The target is the archaeal large ribosomal subunit protein uL30.

Target sequence: MTWAIVRIRGHVRRSAAVEDTLRMLRLTRTNHCVILSQNDATRGMVRKVKDFVTWGDISAETVAKLLLKRGRSDGNGRIDDAYVKSNSKFKSIWDFAQALTKGEANVNDIRGLRPVLRLHPPRGGFKAIKRPFRDFGDLGYRGEAINPLLDSMIAEEAS

Starting minibinder sequence: QSEEEEDAEYAEQYQQMTAELLRVYLKINQYQLRRAGPDDIKARRYYERLIALIEKRLAELAQ

Predicted complex (target, then binder):
Amino acid sequence: MTWAIVRIRGHVRRSAAVEDTLRMLRLTRTNHCVILSQNDATRGMVRKVKDFVTWGDISAETVAKLLLKRGRSDGNGRIDDAYVKSNSKFKSIWDFAQALTKGEANVNDIRGLRPVLRLHPPRGGFKAIKRPFRDFGDLGYRGEAINPLLDSMIAEEAS
Amino acid sequence: QSEEEEDAEYAEQYQQMTAELLRVYLKINQYQLRRAGPDDIKARRYYERLIALIEKRLAELAQ
Repeated sequence: MTWAIVRIRGHVRRSAAVEDTLRMLRLTRTNHCVILSQNDATRGMVRKVKDFVTWGDISAETVAKLLLKRGRSDGNGRIDDAYVKSNSKFKSIWDFAQALTKGEANVNDIRGLRPVLRLHPPRGGFKAIKRPFRDFGDLGYRGEAINPLLDSMIAEEAS
Repeated sequence: QSEEEEDAEYAEQYQQMTAELLRVYLKINQYQLRRAGPDDIKARRYYERLIALIEKRLAELAQ
């Protein structure tokens, strides 16, 4: 089981622990996204920063779209099937995305892939970045609803 | 690996994708084909083959 975690609030007041946890997650700016395995450590970190992030269960299709549209290598090059084949044991982005969502792979299994995805602000904006998703806001766990959010953050004009 | 084997692998993957994801791949392969140099026959043929496979699958999904 794998989460996508997006930082949606930039203001951090008086909490070194929150700031340290955001840094450990590599979520140093708003609209940055990381993809991490769901385990006790990740659950603990996400709980500490729950007032600054939204997260949920990412699908293989969404992973593939994220990597194709927003994925970058250390050399700032785009990620494609050839890159994945040359820099991992996987045959393609799709092969990797399926393994990743099953918890059978991690982002660091692709050599040189930057672990942070820089996303656009969501088209149409957020509903309320200081309210939980369950209360018609944006913060916290949103399950599979993370996928349409991510789609709205990677959509771009044709070309 | 032969082109036939490679095409079969991509076709299998494309059968698992939604039309939306296939259209993302289509745009990317079309872009790469336009960027390929006129003397890079291998790259141009590679992208042409993938485009054909994606378009075939999209046509199947439109039925």

All structures and effects on binding described here are computed rather than measured.

## Mutant 1: Y10->H

Binder residue Y10, in helix 1, only grazes target D81. In the presence of Y10->H, predicted binding appears diminished. Histidine makes the same marginal contact, so the contacts do not explain the loss. The starting sequence remains the working design.

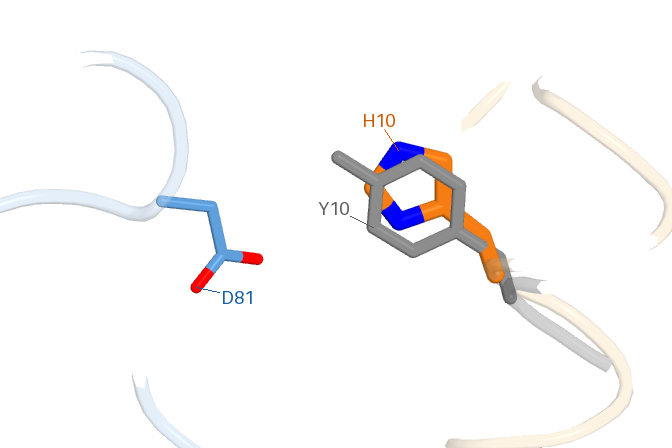
Y10->H beside target D81, with the old side chain gray, the new one orange and target residues blue. Only one of the repeated predictions is pictured each time, with dashes for its possible hydrogen bonds; only those that persist from model to model count as bonds in the text.

## Mutant 2: L21->K

In binder helix 2, L21 nestles against target E61, A64 and W94. The L21->K variant, modelled with the target, is seemingly a far weaker binder. No reliable complex emerges, probably because a charged amine is costly to bury against alanine and tryptophan.

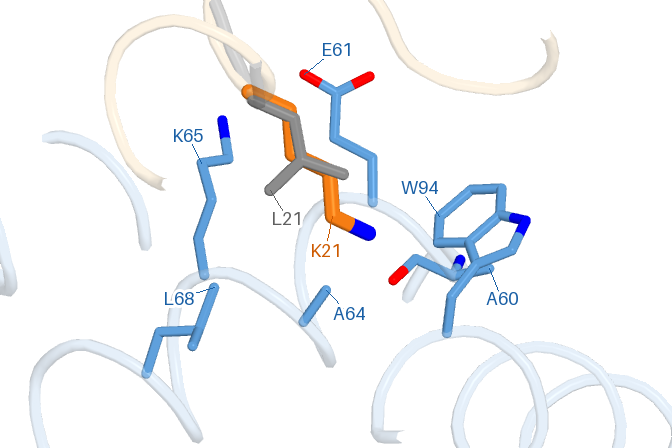
L21->K laid onto the working design's pose, with target A60, E61, A64, K65, L68 and W94.

## Mutant 3: E20->W

The neighbouring binder residue, E20, forms a salt bridge with target K65 but lies near the target's acidic E61 and D151. In this binder, E20->W is predicted to reduce binding sharply. Its placement becomes uncertain, suggesting that a bulky indole fits poorly among these charges.

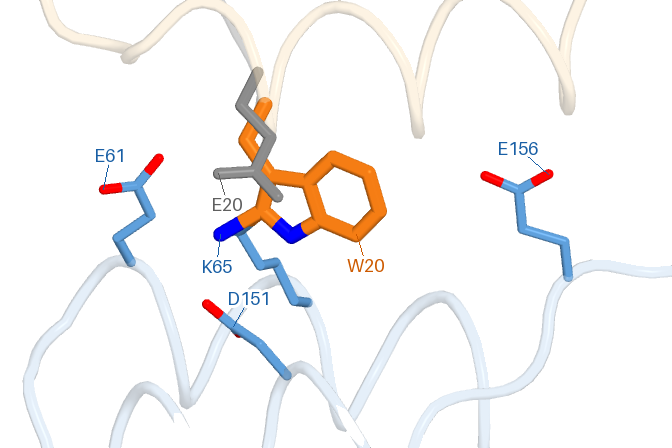
E20->W with target E61, K65, D151 and E156.

## Mutant 4: Q16->E

Q16, in binder helix 1, rests on target W94 and hydrogen bonds to both it and target Q98. With Q16->E, computed binding appears diminished. Glutamate keeps the W94 contacts but loses the bond to Q98, and its charge may be unwelcome beside the aromatic ring.

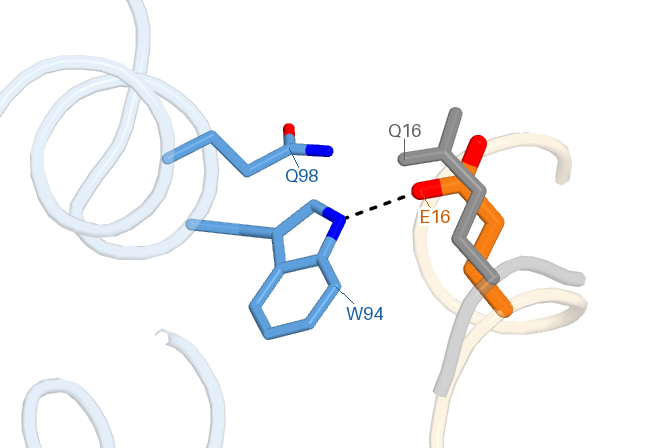
Q16->E with target W94 and Q98.

## Mutant 5: Q16->G

Q16->G removes the same binder side chain from beside target W94 and Q98. The modelled variant is seemingly a weaker binder. Glycine scarcely reaches W94, and binder L21 loses contact with target E61. Reduced packing and a more flexible helix are both plausible causes.

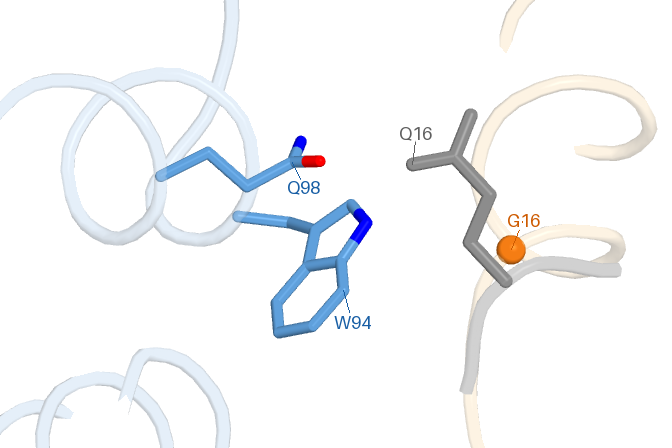
Q16->G with target W94 and Q98.

## Mutant 6: E20->L and V24->S

In binder helix 2, E20 pairs with target K65, while V24 lies against target K65, L68 and K69. Together, E20->L and V24->S leave predicted binding about the same.

Leucine now touches K65, and serine retains only L68. Binder Q16 loses its bond to target Q98, while binder Y10, I28 and Q32 gain contacts with target D81, R78 and D80, respectively. Gains may balance losses, and neither replacement is kept.

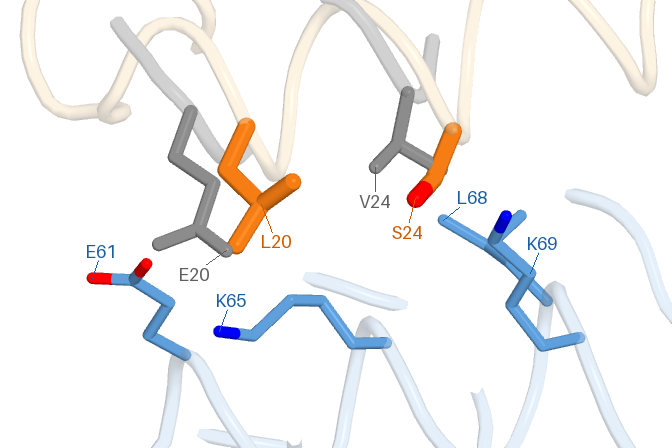
E20->L and V24->S with target E61, K65, L68 and K69.

## Mutant 7: M17->W

M17, in the loop between the binder's first two helices, leans on target W94. In the presence of M17->W, predicted binding is greatly diminished. The model finds no convincing arrangement, perhaps because a rigid ring cannot settle where flexible methionine does.

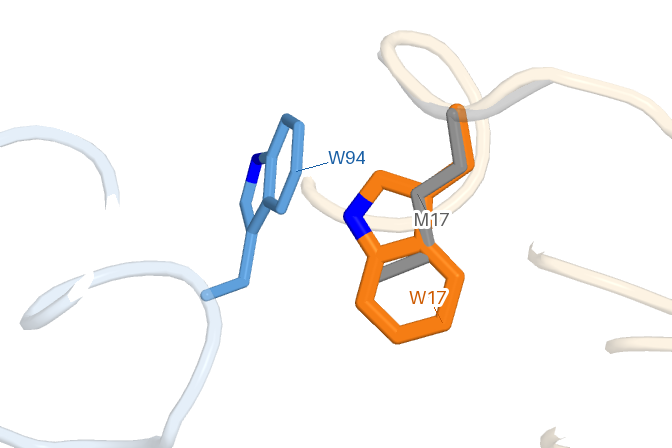
M17->W laid onto the working design's pose, with target W94.

## Mutant 8: Q16->V

Q16->V puts a nonpolar side chain where the binder hydrogen bonds to target W94 and Q98. The modelled variant seems no different as a binder and is not kept.

Valine forms neither bond but still packs against W94, while binder E6, Y10 and Q32 gain contacts with target K85, D81 and D80, respectively. Compared with glutamate and glycine, it suggests that uncharged packing matters more here than hydrogen bonding.

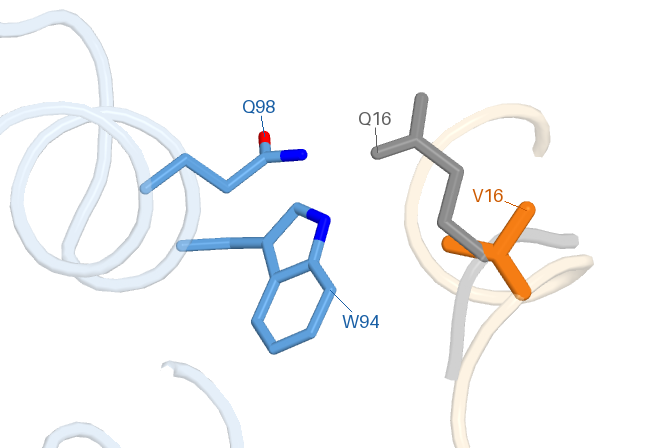
Q16->V with target W94 and Q98.

## Mutant 9: Q13->L

Q13, in binder helix 1, hydrogen bonds to target S92 and touches target W94. In this binder, Q13->L greatly reduces predicted binding. Leucine touches both residues but cannot form the bond. Here, unlike at position 16, the polar interaction appears important.

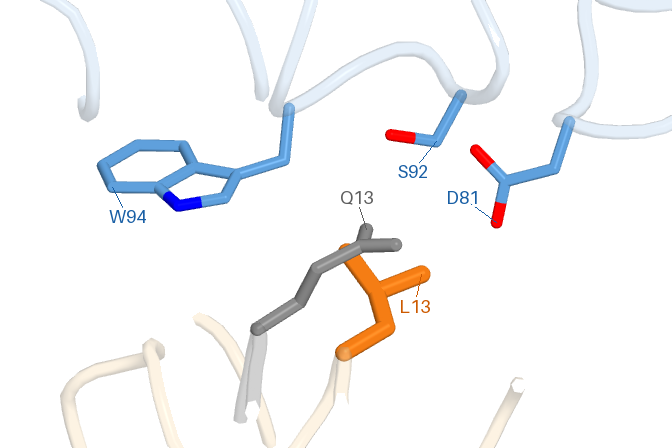
Q13->L with target D81, S92 and W94.

## Mutant 10: K27->E

K27, in binder helix 2, has no lasting contact with the target. In the presence of K27->E, predicted binding appears enhanced.

Glutamate forms a salt bridge with target K69. Further bridges join binder E6 and E9 to target K85 and K91, respectively, and binder Y10 settles against target D81. Reversing the charge probably suits this basic patch. The mutant becomes the working design.

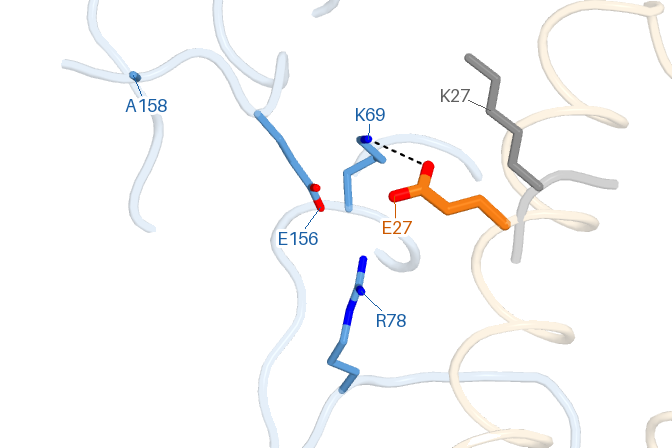
K27->E with target K69, R78, E156 and A158.

## Mutant 11: E20->N

E20->N removes the binder charge that pairs with target K65 near target E61 and D151. The modelled variant seems to bind about equally well and is set aside.

Asparagine hydrogen bonds to K65, while binder E9 loses its bridge to target K91. The charge at position 20 appears dispensable, perhaps because it brings repulsion as well as attraction.

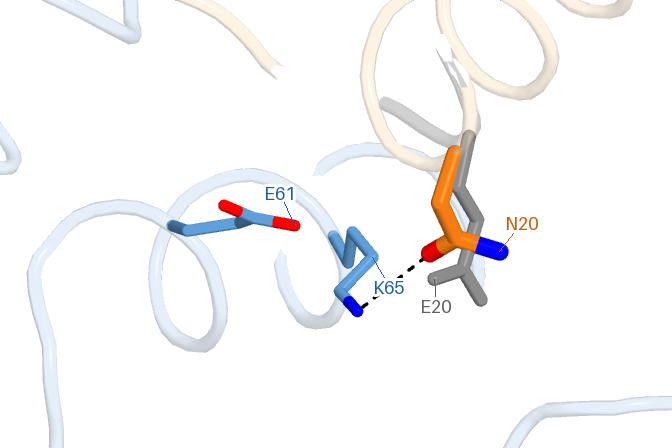
E20->N with target E61 and K65.

## Mutant 12: T18->S and Y25->V

Binder loop residue T18 touches and hydrogen bonds to target E61. Y25, in binder helix 2, lies against target L68 and D81, bonding to the latter. Together, T18->S and Y25->V boost predicted binding.

The binder shifts, leaving serine without a steady partner and valine against target W94. Binder V24 reaches target E61, and binder I28 reaches target A64 and W94. Binder Y10 releases target D81, and binder Q13 releases target S92 and W94. Helix 2 may fit more snugly, although neither replacement can be credited alone. Both enter the working design.

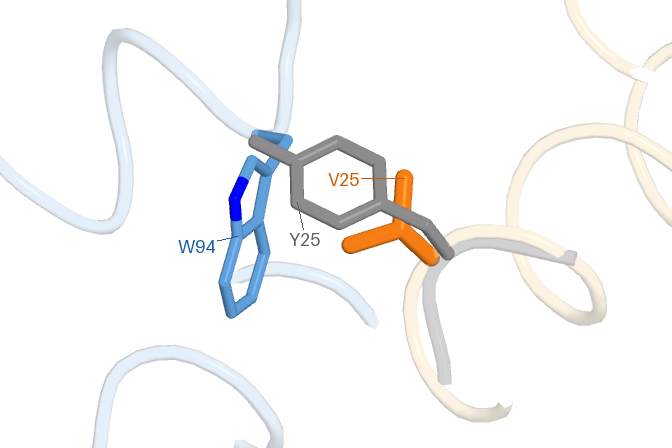
Y25->V with target W94, the previous binder laid onto the new pose.

## Mutant 13: Y31->W

Y31, in binder helix 2, now rests on target L68 and K69. With Y31->W, computed binding appears greatly diminished.

Tryptophan meets target R78 instead, and the binder moves. Its Y10 and Q13 regain contacts, but its V25 and I28 leave target W94, I28 also leaves target A64, and its E20 approaches the like charge of target E61. The larger ring may not fit the tyrosine's site.

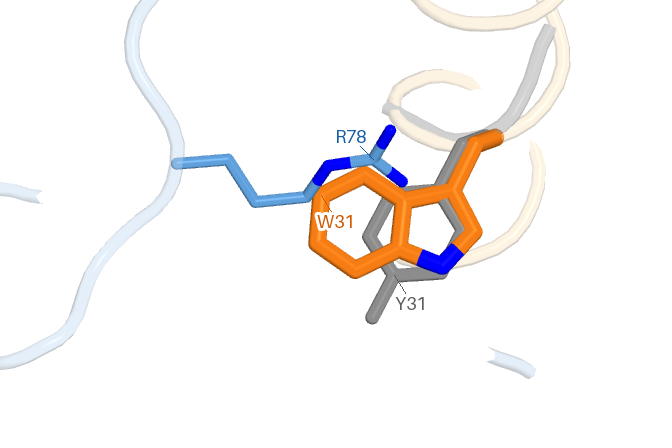
Y31->W with target R78, the previous binder laid onto the new pose.

## Mutant 14: Q32->K

Q32, in binder helix 2, touches target L68 and D80 and hydrogen bonds to the backbone and side chain of target D81. The modelled Q32->K variant is seemingly no different as a binder and is not kept.

Lysine lies along target R78 and D80, bonding to the R78 backbone. The binder shifts, restoring contacts at its Y10 and Q13 while losing some at V24, V25 and I28, apparently an even trade.

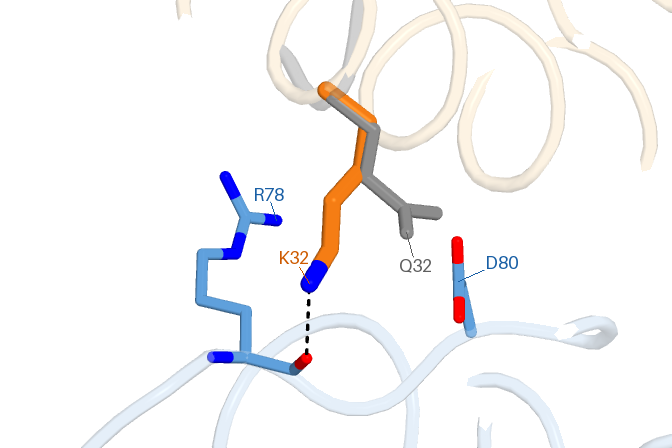
Q32->K with target R78 and D80, the previous binder laid onto the new pose.

## Mutant 15: V25->E and Y47->R

Binder V25 touches target W94, while Y47, in binder helix 3, rests on target D81 and bonds to its backbone. Together, V25->E and Y47->R sharply reduce predicted binding. No dependable complex results. A charge against W94 or the loss of the tyrosine's contacts could be responsible.

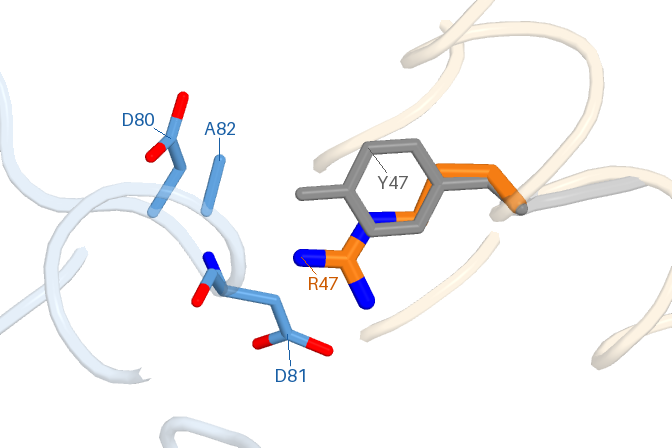
Y47->R laid onto the working design's pose, with target D80, D81 and A82.

## Mutant 16: Y31->Q

Y31->Q removes the binder ring lying on target L68 and K69. In its presence, predicted binding is severely diminished, and the binder cannot be placed with confidence. Since tryptophan also fares badly, the position seems to favor a ring of tyrosine's size.

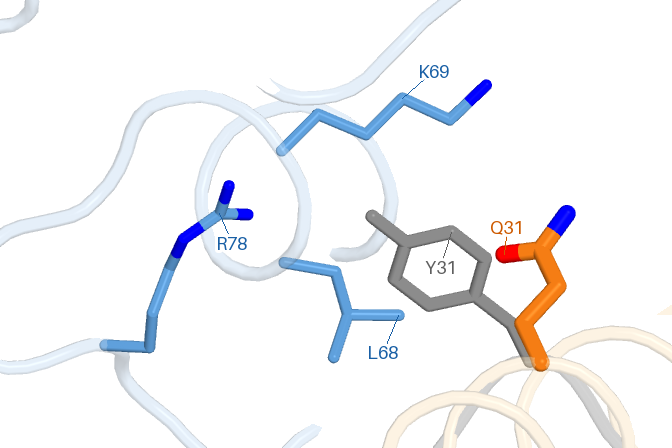
Y31->Q laid onto the working design's pose, with target L68, K69 and R78.

## Mutant 17: Q32->F

Q32->F replaces the binder amide that touches target L68 and D80 and bonds to target D81. The modelled variant is seemingly a stronger binder and becomes the working design.

Phenylalanine packs against target R78 and D80. The binder shifts, regaining contacts at its Y10 and Q13 and losing some at V24, V25 and I28. Lysine produces a similar exchange without benefit, so the gain probably comes from the ring, perhaps through a cation-pi interaction with R78.

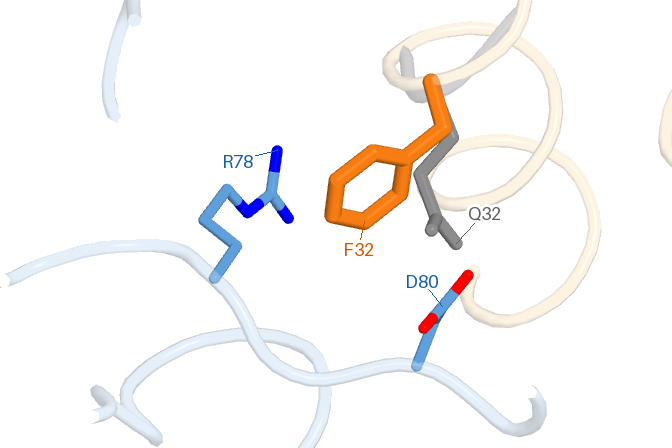
Q32->F with target R78 and D80, the previous binder laid onto the new pose.

## Mutant 18: I28->T and F32->R

In binder helix 2, I28 contacts target L68 and R78, and F32 contacts target R78 and D80. Together, I28->T and F32->R greatly reduce predicted binding. No credible complex is found. Lost nonpolar packing and repulsion from R78 are possible causes, but the two replacements' effects cannot be separated.

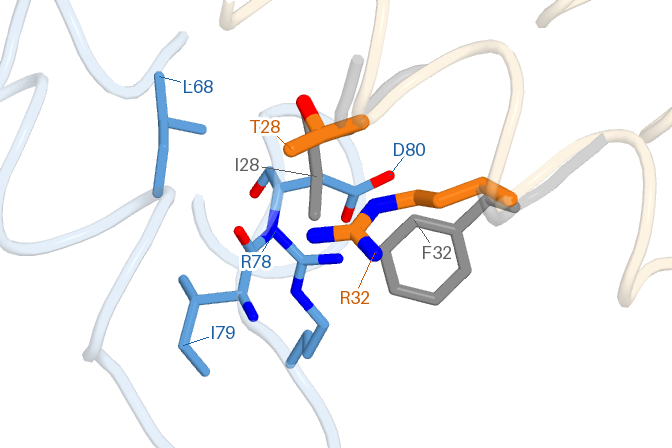
I28->T and F32->R laid onto the working design's pose, with target L68, R78, I79 and D80.

## What the target favors

The best design is mutant 17, carrying T18->S, Y25->V, K27->E and Q32->F. Its interface is confidently modelled, and it is predicted to bind far better than the starting design.

Final sequence: QSEEEEDAEYAEQYQQMSAELLRVVLEINQYFLRRAGPDDIKARRYYERLIALIEKRLAELAQ

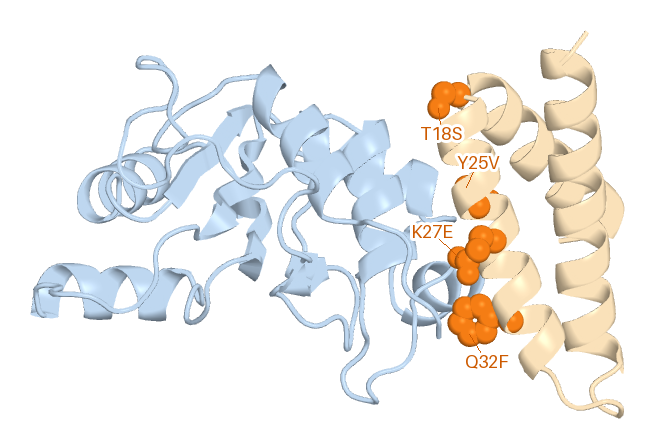
The final complex, with the target pale blue, the binder pale orange and side chains that differ from the start as orange spheres.

The predictions favor uncharged packing around target W94, supplied by binder Q13, Q16, M17 and L21. Position 13 appears to need a hydrogen-bonding side chain when it faces target S92, whereas position 16 accepts valine. Binder V24 and I28 extend the nonpolar surface over target L68, and the smaller S18 and V25 are favored as a pair.

Near target K69 and R78, the predictions favor an acid at binder position 27, which pairs with R78 in the final model, along with tyrosine at 31 and phenylalanine at 32. They disfavor a positive charge at 21, glutamate or glycine at 16, histidine at 10, glutamine at 31, and charged or polar pairs at 25 and 47 or at 28 and 32. Extra bulk is no shortcut, as tryptophan at 17, 20 or 31 sharply weakens predicted binding.